The target is coenzyme PQQ synthesis protein D (PqqD) from Eubacteriales.

Target sequence: MKIRDGFMLHEVAGQWVIVPLGERVVEFNGIMMLTESGALLWKVLEKDVSEEELVQAVLMEYFVDAETAKRDVREFIEDIRGKGLLE

Starting nanobody, numbered sequentially along the chain: EVQLVESGGGLVQPGGSLRLSCAASGFSFRIYAMSWVRQAPGKGLEWIGRIGVDGRTRYNPSLQSLVTISRDNSKNTLYLQMNSLRAEDTATYYCARESPAFSGELAYWGQGTTVTVSS

The two are predicted to dock like this:
Amino acid sequence: MKIRDGFMLHEVAGQWVIVPLGERVVEFNGIMMLTESGALLWKVLEKDVSEEELVQAVLMEYFVDAETAKRDVREFIEDIRGKGLLE
Amino acid sequence: EVQLVESGGGLVQPGGSLRLSCAASGFSFRIYAMSWVRQAPGKGLEWIGRIGVDGRTRYNPSLQSLVTISRDNSKNTLYLQMNSLRAEDTATYYCARESPAFSGELAYWGQGTTVTVSS
């Protein structure tokens, strides 16, 4: 799974934002703000990766339970998918 | 089975202080930003503030001098300290968890705890 082309991830004043570019400007209603953990996973999704690779990214960055992290990653995927951001 | 359970509400006199707690379960608490929101009787929702993954806080400017938000990741607990309480601070207080992806989207809410400020 991979993030659709046409977005720029940028950090402004300690806030992660994704900026639609080109055709995405018309398709999306402006910039979207990511959480810190959302930005971590977005960066991983800039390449084609598995759900397991996303879970490993969470586990490498945070001291959290592996089974609970799988649930968190699934919710992240559904949020991204729900906004039409996944290929 | 995300659960957020607020506690610590009750009756307090004007000028008093109160600390609310929010016990979280069913998600990796430390990787989410958390917010407090209140609703006075017959009024709309009023955002109080948030605490991020890194522990940085942001507050509603109108409430900034009255409140402090903190979190204890080892206990999966969010806190709201309120000081110098006034009658207009009478409300139901909710904790809320942001979306895992998007900042400012409050995805899950607790049932609320009621604070009454009265003589």

All structures and binding effects described here are predicted by computer, and none has been measured at the bench.

Q: Binder Pro100, in CDR3, rests against target Glu75, Phe76 and Asp79, and its backbone hydrogen-bonds to Thr35. What does p.Pro100Ala do?

A: It scores above the start and becomes the working design. Alanine keeps the contacts with target Thr35, Glu75 and Phe76, while Asp79 now bonds to the backbone of binder Ala100 and Ala101 instead of to Ser99. Proline lacks a backbone NH, so restoring that donor probably helps.

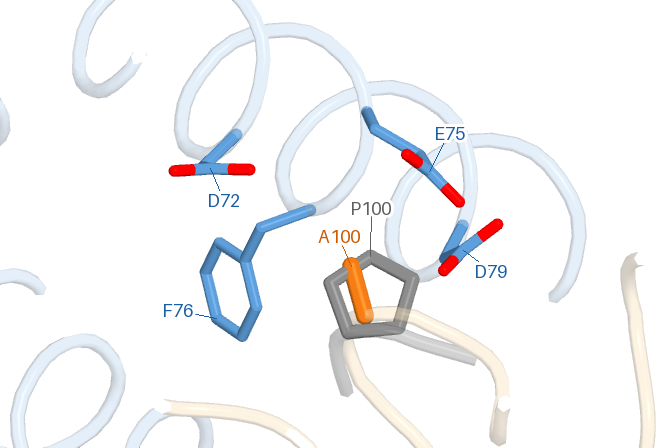
The p.Pro100Ala swap, with the old side chain gray, the new one orange, and target Asp72, Glu75, Phe76 and Asp79 blue. Only one of the repeated predictions is pictured each time, with dashes for its possible hydrogen bonds; some don't hold up in repeat predictions, and the text doesn't count them.

Q: In the binder's CDR1, Phe27 grazes target Thr68 and Asp72, while Arg30 lies against target Phe63 and Val64 and bonds to the Phe63 backbone. How does p.Phe27Arg + p.Arg30Met fare?

A: The pair is expected to reduce affinity. Arg27 only brushes target Val64, Met30 finds no lasting partner, and binder Ser28 and Ile31 lose contacts too. The loop's hold appears to loosen.

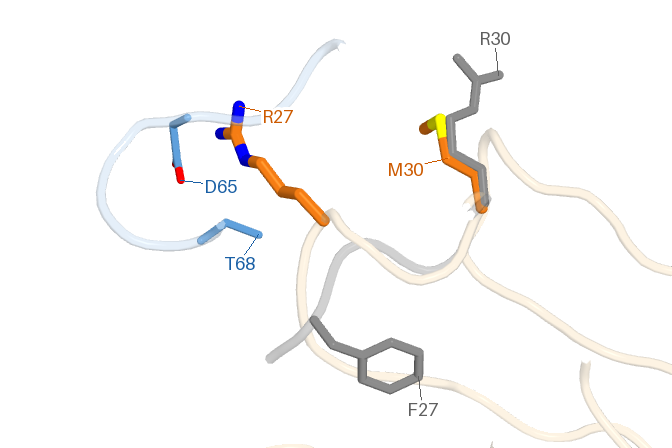
The p.Phe27Arg + p.Arg30Met swaps near target Asp65 and Thr68, with the old binder overlaid on the new pose.

Q: What about p.Ile31Leu + p.Glu98Asp? Binder Ile31 nestles against target Ser37, Tyr62 and Asp72, whereas Glu98, in CDR3, hardly reaches target Thr35.

A: This variant scores far below the working design. Leu31 retains only target Tyr62, and binder Ser28 and Arg30 come off target Val64. Asp98 remains marginal. Isoleucine's branching may seat CDR1 better, though the two swaps cannot be separated.

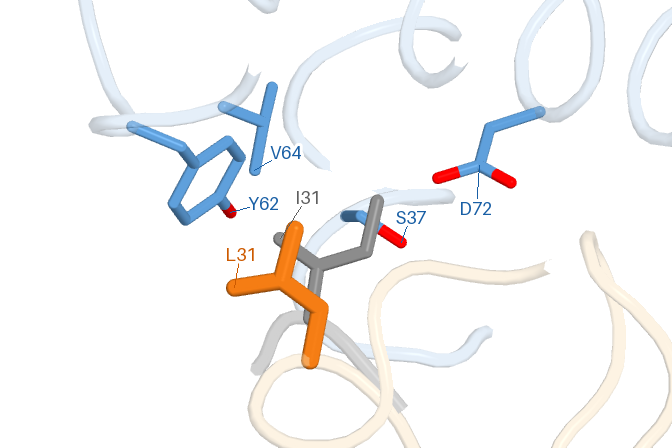
The p.Ile31Leu swap among target Ser37, Tyr62, Val64 and Asp72.

Q: Binder Ser103, in CDR3, touches target Met33 and Thr35 and pairs backbone to backbone with Met33, a strand residue. What follows from p.Ser103Tyr?

A: It is predicted to destabilize the complex greatly. Tyrosine preserves the pairing and reaches target Gln15, but leaves Thr35. A bulky ring may fit poorly beside this strand.

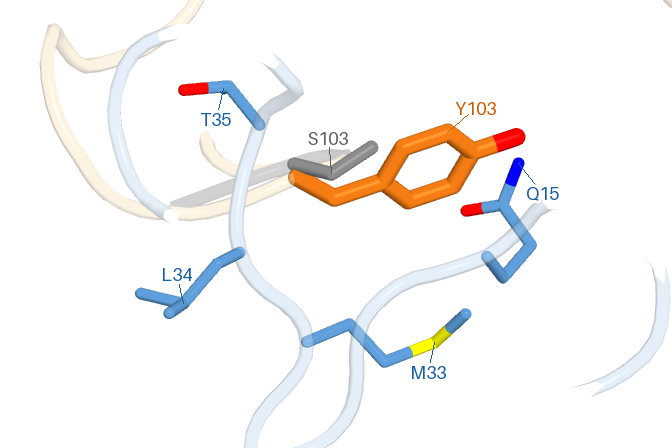
The p.Ser103Tyr swap beside target Gln15, Met33, Leu34 and Thr35.

Q: Binder Ala100 and Ala101 both hydrogen-bond through their backbones to target Thr35 and Asp79 and touch Phe76, with Ala101 also against target Ile80. What happens with p.Ala100Tyr + p.Ala101Val?

A: The variant is far inferior by the score. No reliable bound arrangement emerges, so crowding at the center of the interface is only a guess.

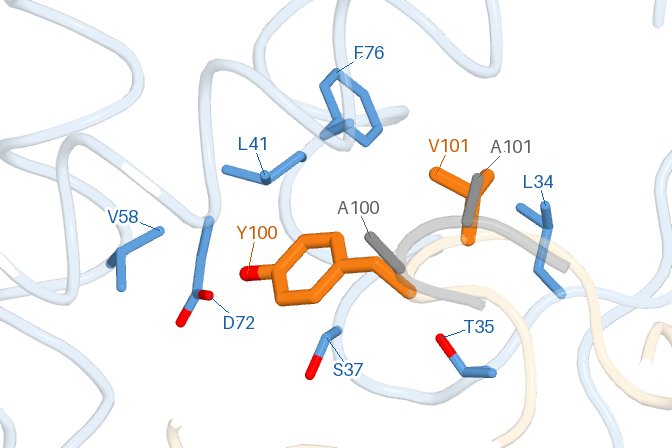
The p.Ala100Tyr + p.Ala101Val swaps with target Leu34, Thr35, Ser37, Asp72 and Phe76.

Q: Binder Arg30 bonds to the target Phe63 backbone, and Ala100 to target Thr35 and Asp79. How does p.Arg30Ile + p.Ala100Asn compare?

A: It is expected to reduce affinity sharply. Ile30 lies on target Tyr62, Phe63 and Val64 without the hydrogen bond. Asn100 bonds to the target Asp72 backbone, but the loop's backbone bonds to Asp79 disappear. A polar amide may be ill suited beside target Phe76, although either swap could be responsible.

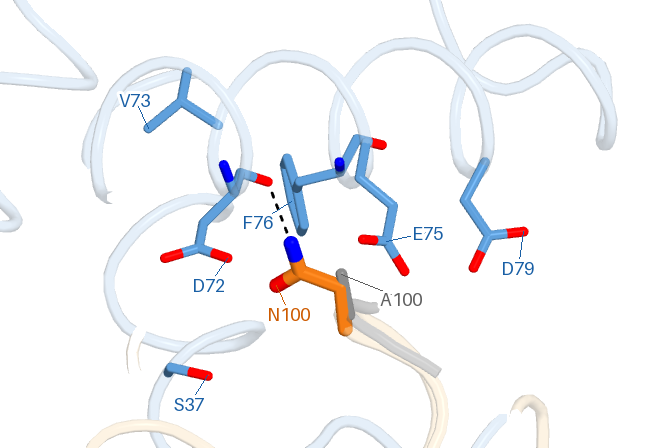
The p.Ala100Asn swap near target Asp72, Glu75, Phe76 and Asp79.

Q: Binder Ala101 sits against target Phe76, Asp79 and Ile80. What does adding a hydroxyl through p.Ala101Ser do?

A: The variant scores far below the working design and cannot be placed reliably on the target. A short polar side chain may be costly beside these nonpolar residues, but there are no contacts to confirm that.

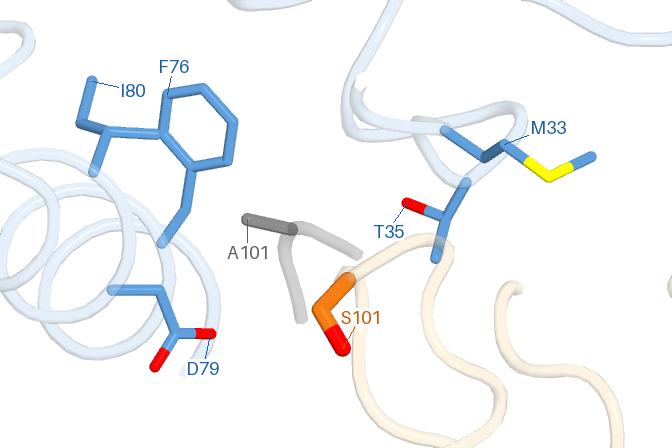
The p.Ala101Ser variant overlaid on the earlier pose, with target Thr35, Phe76, Asp79 and Ile80.

Q: Binder Phe102, in CDR3, spans target Met32, Leu34, Asp79, Ile80, Lys83 and Leu85. What is the effect of p.Phe102Ile?

A: It is predicted to destabilize the complex. Of those partners, only Lys83 remains. Isoleucine is also hydrophobic, but it seems to lack the reach and flat surface needed to cover this patch.

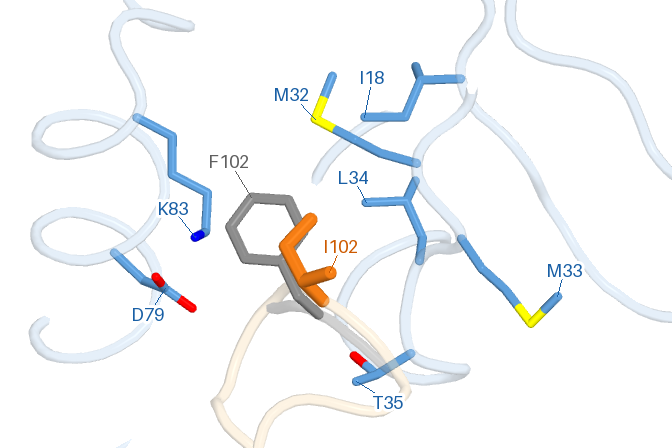
The p.Phe102Ile swap facing target Met32, Leu34, Asp79 and Lys83.

Q: Binder Ala100 leans on target Glu75 and Phe76. How does p.Ala100Phe perform?

A: It is inferior by the score. The new residue reaches target Ser37, Gly38, Leu41 and Asp72, yet binder residues 100 and 101 lose their backbone bonds to target Asp79. The extra packing may not repay the cost of accommodating a rigid ring.

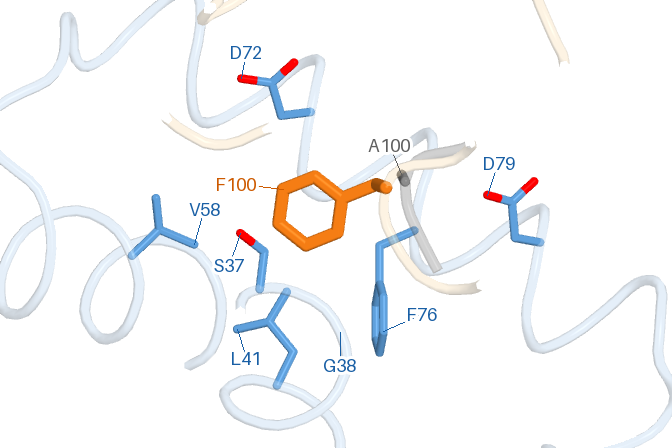
The p.Ala100Phe swap among target Ser37, Gly38, Leu41, Asp72 and Phe76.

Q: Binder Val53, in CDR2, just skims target Glu36. What comes of p.Val53Phe?

A: The swap is expected to reduce affinity. Phenylalanine presses on target Glu36, while binder Ile31 loses its packing against target Ser37. Covering a charged residue with a nonpolar ring probably offers little.

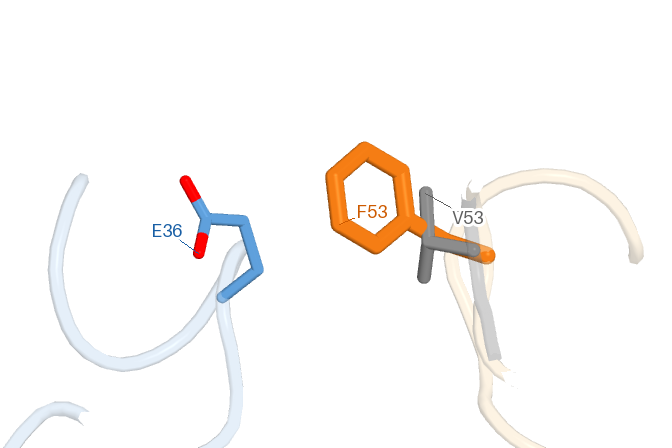
The p.Val53Phe swap beside target Glu36.

Q: Binder Ser28, in CDR1, touches target Val64 and bonds to Asp72 through both backbone and side chain, while Ala100 rests on target Glu75 and Phe76. What about p.Ser28Lys + p.Ala100Tyr?

A: Together they score far below the working design. Lys28 keeps target Val64 but loses the bonds to Asp72, forming no salt bridge in return. Tyr100 spreads onto target Ser37, Leu41 and Asp72. Both the lost serine bonds and the ring's bulk may contribute.

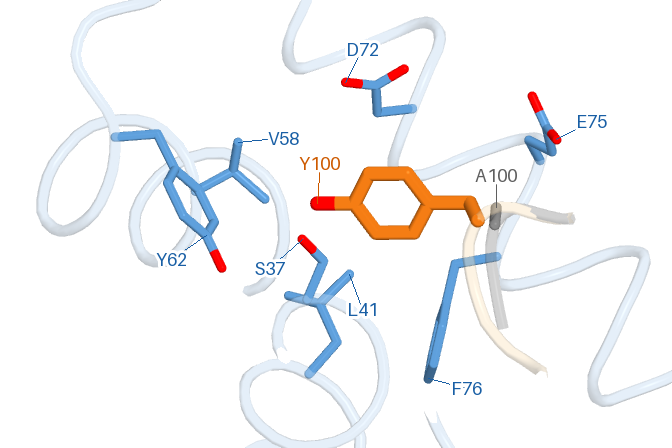
The p.Ala100Tyr swap among target Ser37, Leu41, Asp72, Glu75 and Phe76.

Q: Binder Ala100 contacts target Thr35, Glu75, Phe76 and Asp79, and binder Ser103 contacts target Met33 and Thr35. What does p.Ala100Leu + p.Ser103Ala do?

A: It is expected to enhance affinity, and both swaps enter the working design. Leu100 fits against target Ser37, Asp72 and Phe76 and gains a backbone bond with Gly38, although the loop's backbone bonds to Asp79 go. Ala103 stays paired with target Met33. Leucine may fill the space between the target helices more comfortably than a ring, but neither swap can take sole credit.

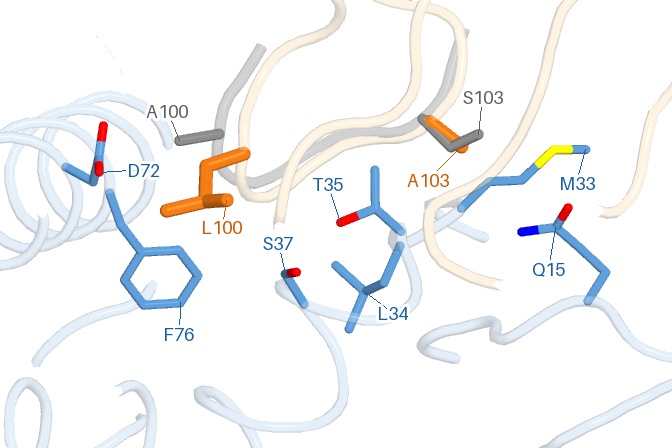
The p.Ala100Leu + p.Ser103Ala swaps with target Met33, Thr35, Ser37, Asp72 and Phe76.

Q: Binder Arg56, in CDR2, bonds to the target Gly14 backbone, and Ala101 pairs with target Thr35 and touches Phe76. How does p.Arg56Leu + p.Ala101Gln fare?

A: The variant is inferior by the score. Leu56 has no stable contact. Gln101 adds target Leu34, Gly38 and Ile80, so a longer side chain can fit, but neighboring binder residues lose contacts with target Asp72 and Asp79. Burying an amide or losing the arginine's bond could explain the result.

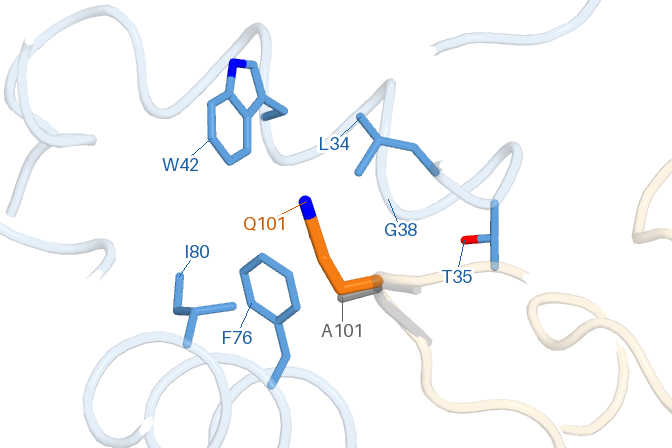
The p.Ala101Gln swap among target Leu34, Thr35, Gly38, Phe76 and Ile80.

Q: Binder Ile31 bonds through its backbone to target Ser37 and touches Val58, Tyr62 and Asp72, while binder Tyr32 hydrogen-bonds to that aspartate. What follows from p.Ile31Tyr + p.Tyr32Lys?

A: The pair is predicted to destabilize the complex severely. Lys32 forms a salt bridge with target Asp72, but Tyr31 shifts toward target Phe63 and Val64, leaving Ser37, Val58 and Asp72. Binder Ser28 also loses contacts. The new charge pair apparently cannot offset a poorly seated CDR1.

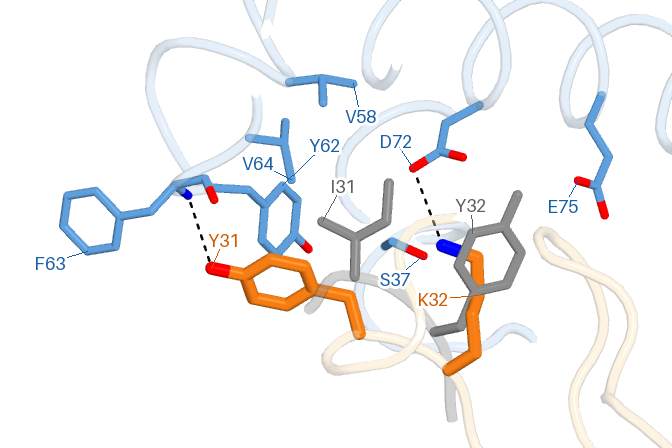
The p.Ile31Tyr + p.Tyr32Lys swaps near target Ser37, Tyr62, Phe63, Val64 and Asp72.

Q: In the binder's CDR2, Gly52 grazes target Glu36 and Arg56 bonds to target Gly14. What happens with p.Gly52Asn + p.Arg56Asp?

A: It scores about level with the working design and is not carried forward. Asn52 still only grazes target Glu36, Asp56 holds nothing, and binder Val53 leaves target Tyr62. The bond to target Gly14 seems to matter little here.

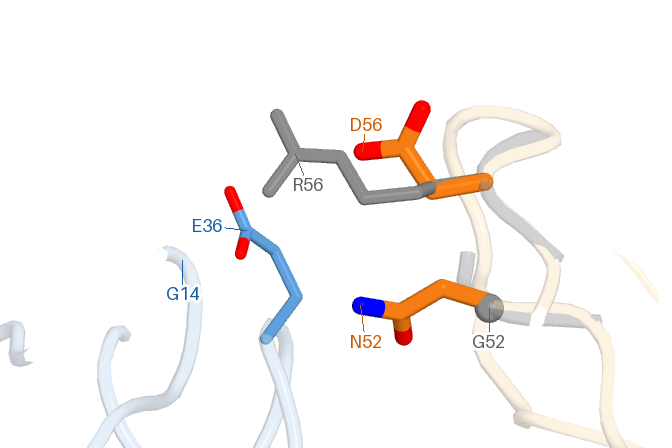
The p.Gly52Asn + p.Arg56Asp swaps with target Gly14 and Glu36.

Q: Binder Gly52 scarcely meets target Glu36, and Ser99, in CDR3, hydrogen-bonds to target Asp79. How does p.Gly52Glu + p.Ser99Thr compare?

A: It is superior by the score and becomes the working design. Despite their like charges, Glu52 lies against target Glu36 and bonds to its backbone, while binder Arg56 gains a salt bridge to Glu36. Thr99 loses the bond to target Asp79. The new CDR2 network is a plausible cause, though the swaps are not tested apart.

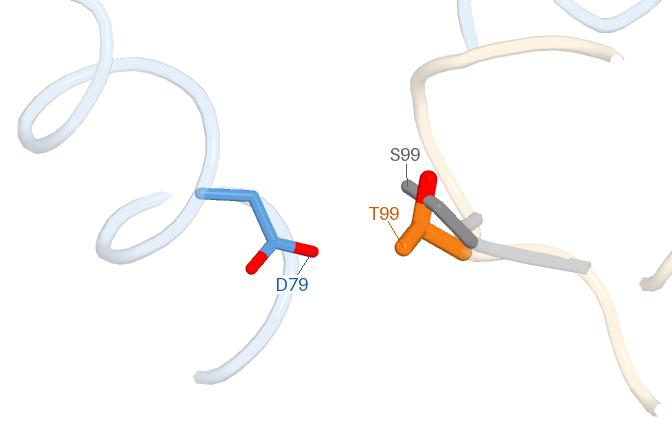
The p.Ser99Thr swap beside target Asp79.

Q: Binder Leu100 and Ala101 both touch target Phe76 and bond through their backbones to Thr35. What is the effect of p.Leu100Ile + p.Ala101Pro?

A: It is expected to reduce affinity greatly, and no dependable pose results. Proline removes a backbone NH and isoleucine branches close to the backbone, so either might distort the loop.

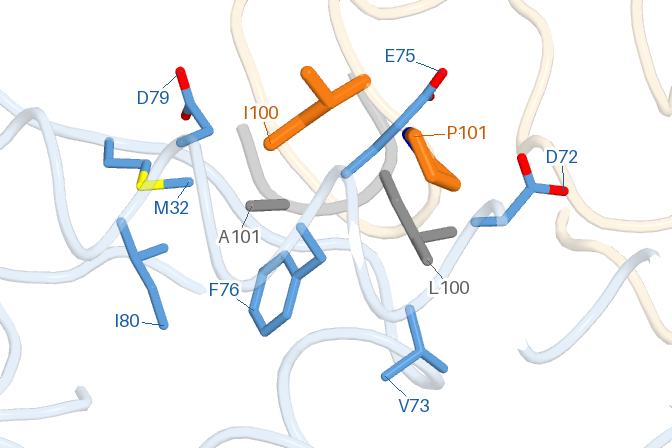
The p.Leu100Ile + p.Ala101Pro swaps with target Asp72, Glu75, Phe76, Asp79 and Ile80.

Q: Binder Val53 rests on target Glu36 and Tyr62, and Tyr108, in CDR3, brushes target Glu75. What does p.Val53Tyr + p.Tyr108Ile do?

A: It scores below the working design. Tyr53 has the same partners as valine, Ile108 has no steady one, and binder Ala101 loses a backbone bond to target Thr35. These small changes do not clearly explain the drop.

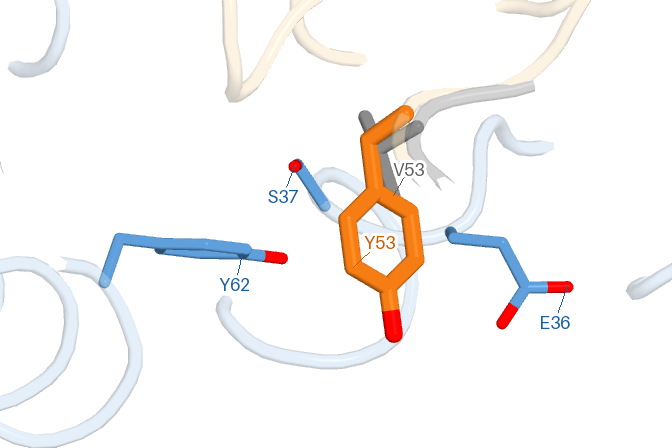
The p.Val53Tyr swap near target Glu36, Ser37 and Tyr62.

The best design overall carries p.Gly52Glu + p.Ser99Thr + p.Pro100Leu + p.Ser103Ala. It scores far above the start, and its interface is predicted with confidence.

Final sequence: EVQLVESGGGLVQPGGSLRLSCAASGFSFRIYAMSWVRQAPGKGLEWIGRIEVDGRTRYNPSLQSLVTISRDNSKNTLYLQMNSLRAEDTATYYCARETLAFAGELAYWGQGTTVTVSS

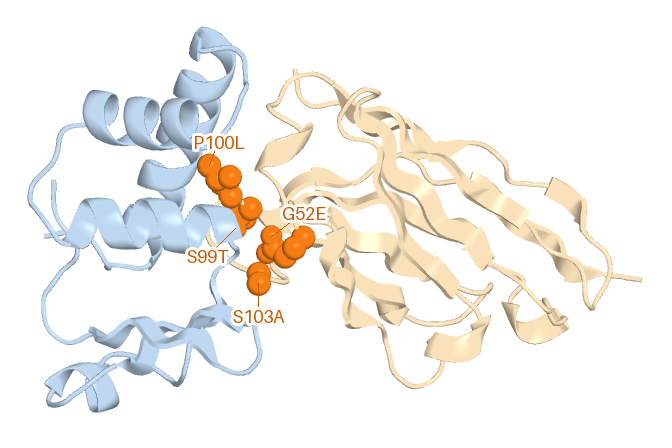
The final complex, with the target pale blue, the binder pale orange and side chains that differ from the start as orange spheres.

The predictions favor a binder whose CDR3 backbone bonds to target Met33, Thr35 and Gly38 while nonpolar side chains cover the neighboring helices. In the binder, that means leucine at 100 and alanine at 101 against target Phe76, phenylalanine at 102 across target Leu34, Ile80 and Leu85, and a small residue at 103.

Around this core, they favor keeping binder Ser28 and Tyr32 as hydrogen-bond partners for target Asp72, with Ile31 and Arg30 packed near target Tyr62 and Val64. Binder Glu52 and Arg56 together engage target Glu36, while binder Arg97 and Glu105, never varied here, form salt bridges with target Glu75 and Lys83.

The predictions disfavor aromatic rings at binder positions 53, 100 and 103, proline at 100, and the tested replacements of Ala101, Phe102 and the CDR1 contact residues, though several of these were seen only in paired swaps. Added contact alone is not enough: larger side chains often touch more of this target and still score lower.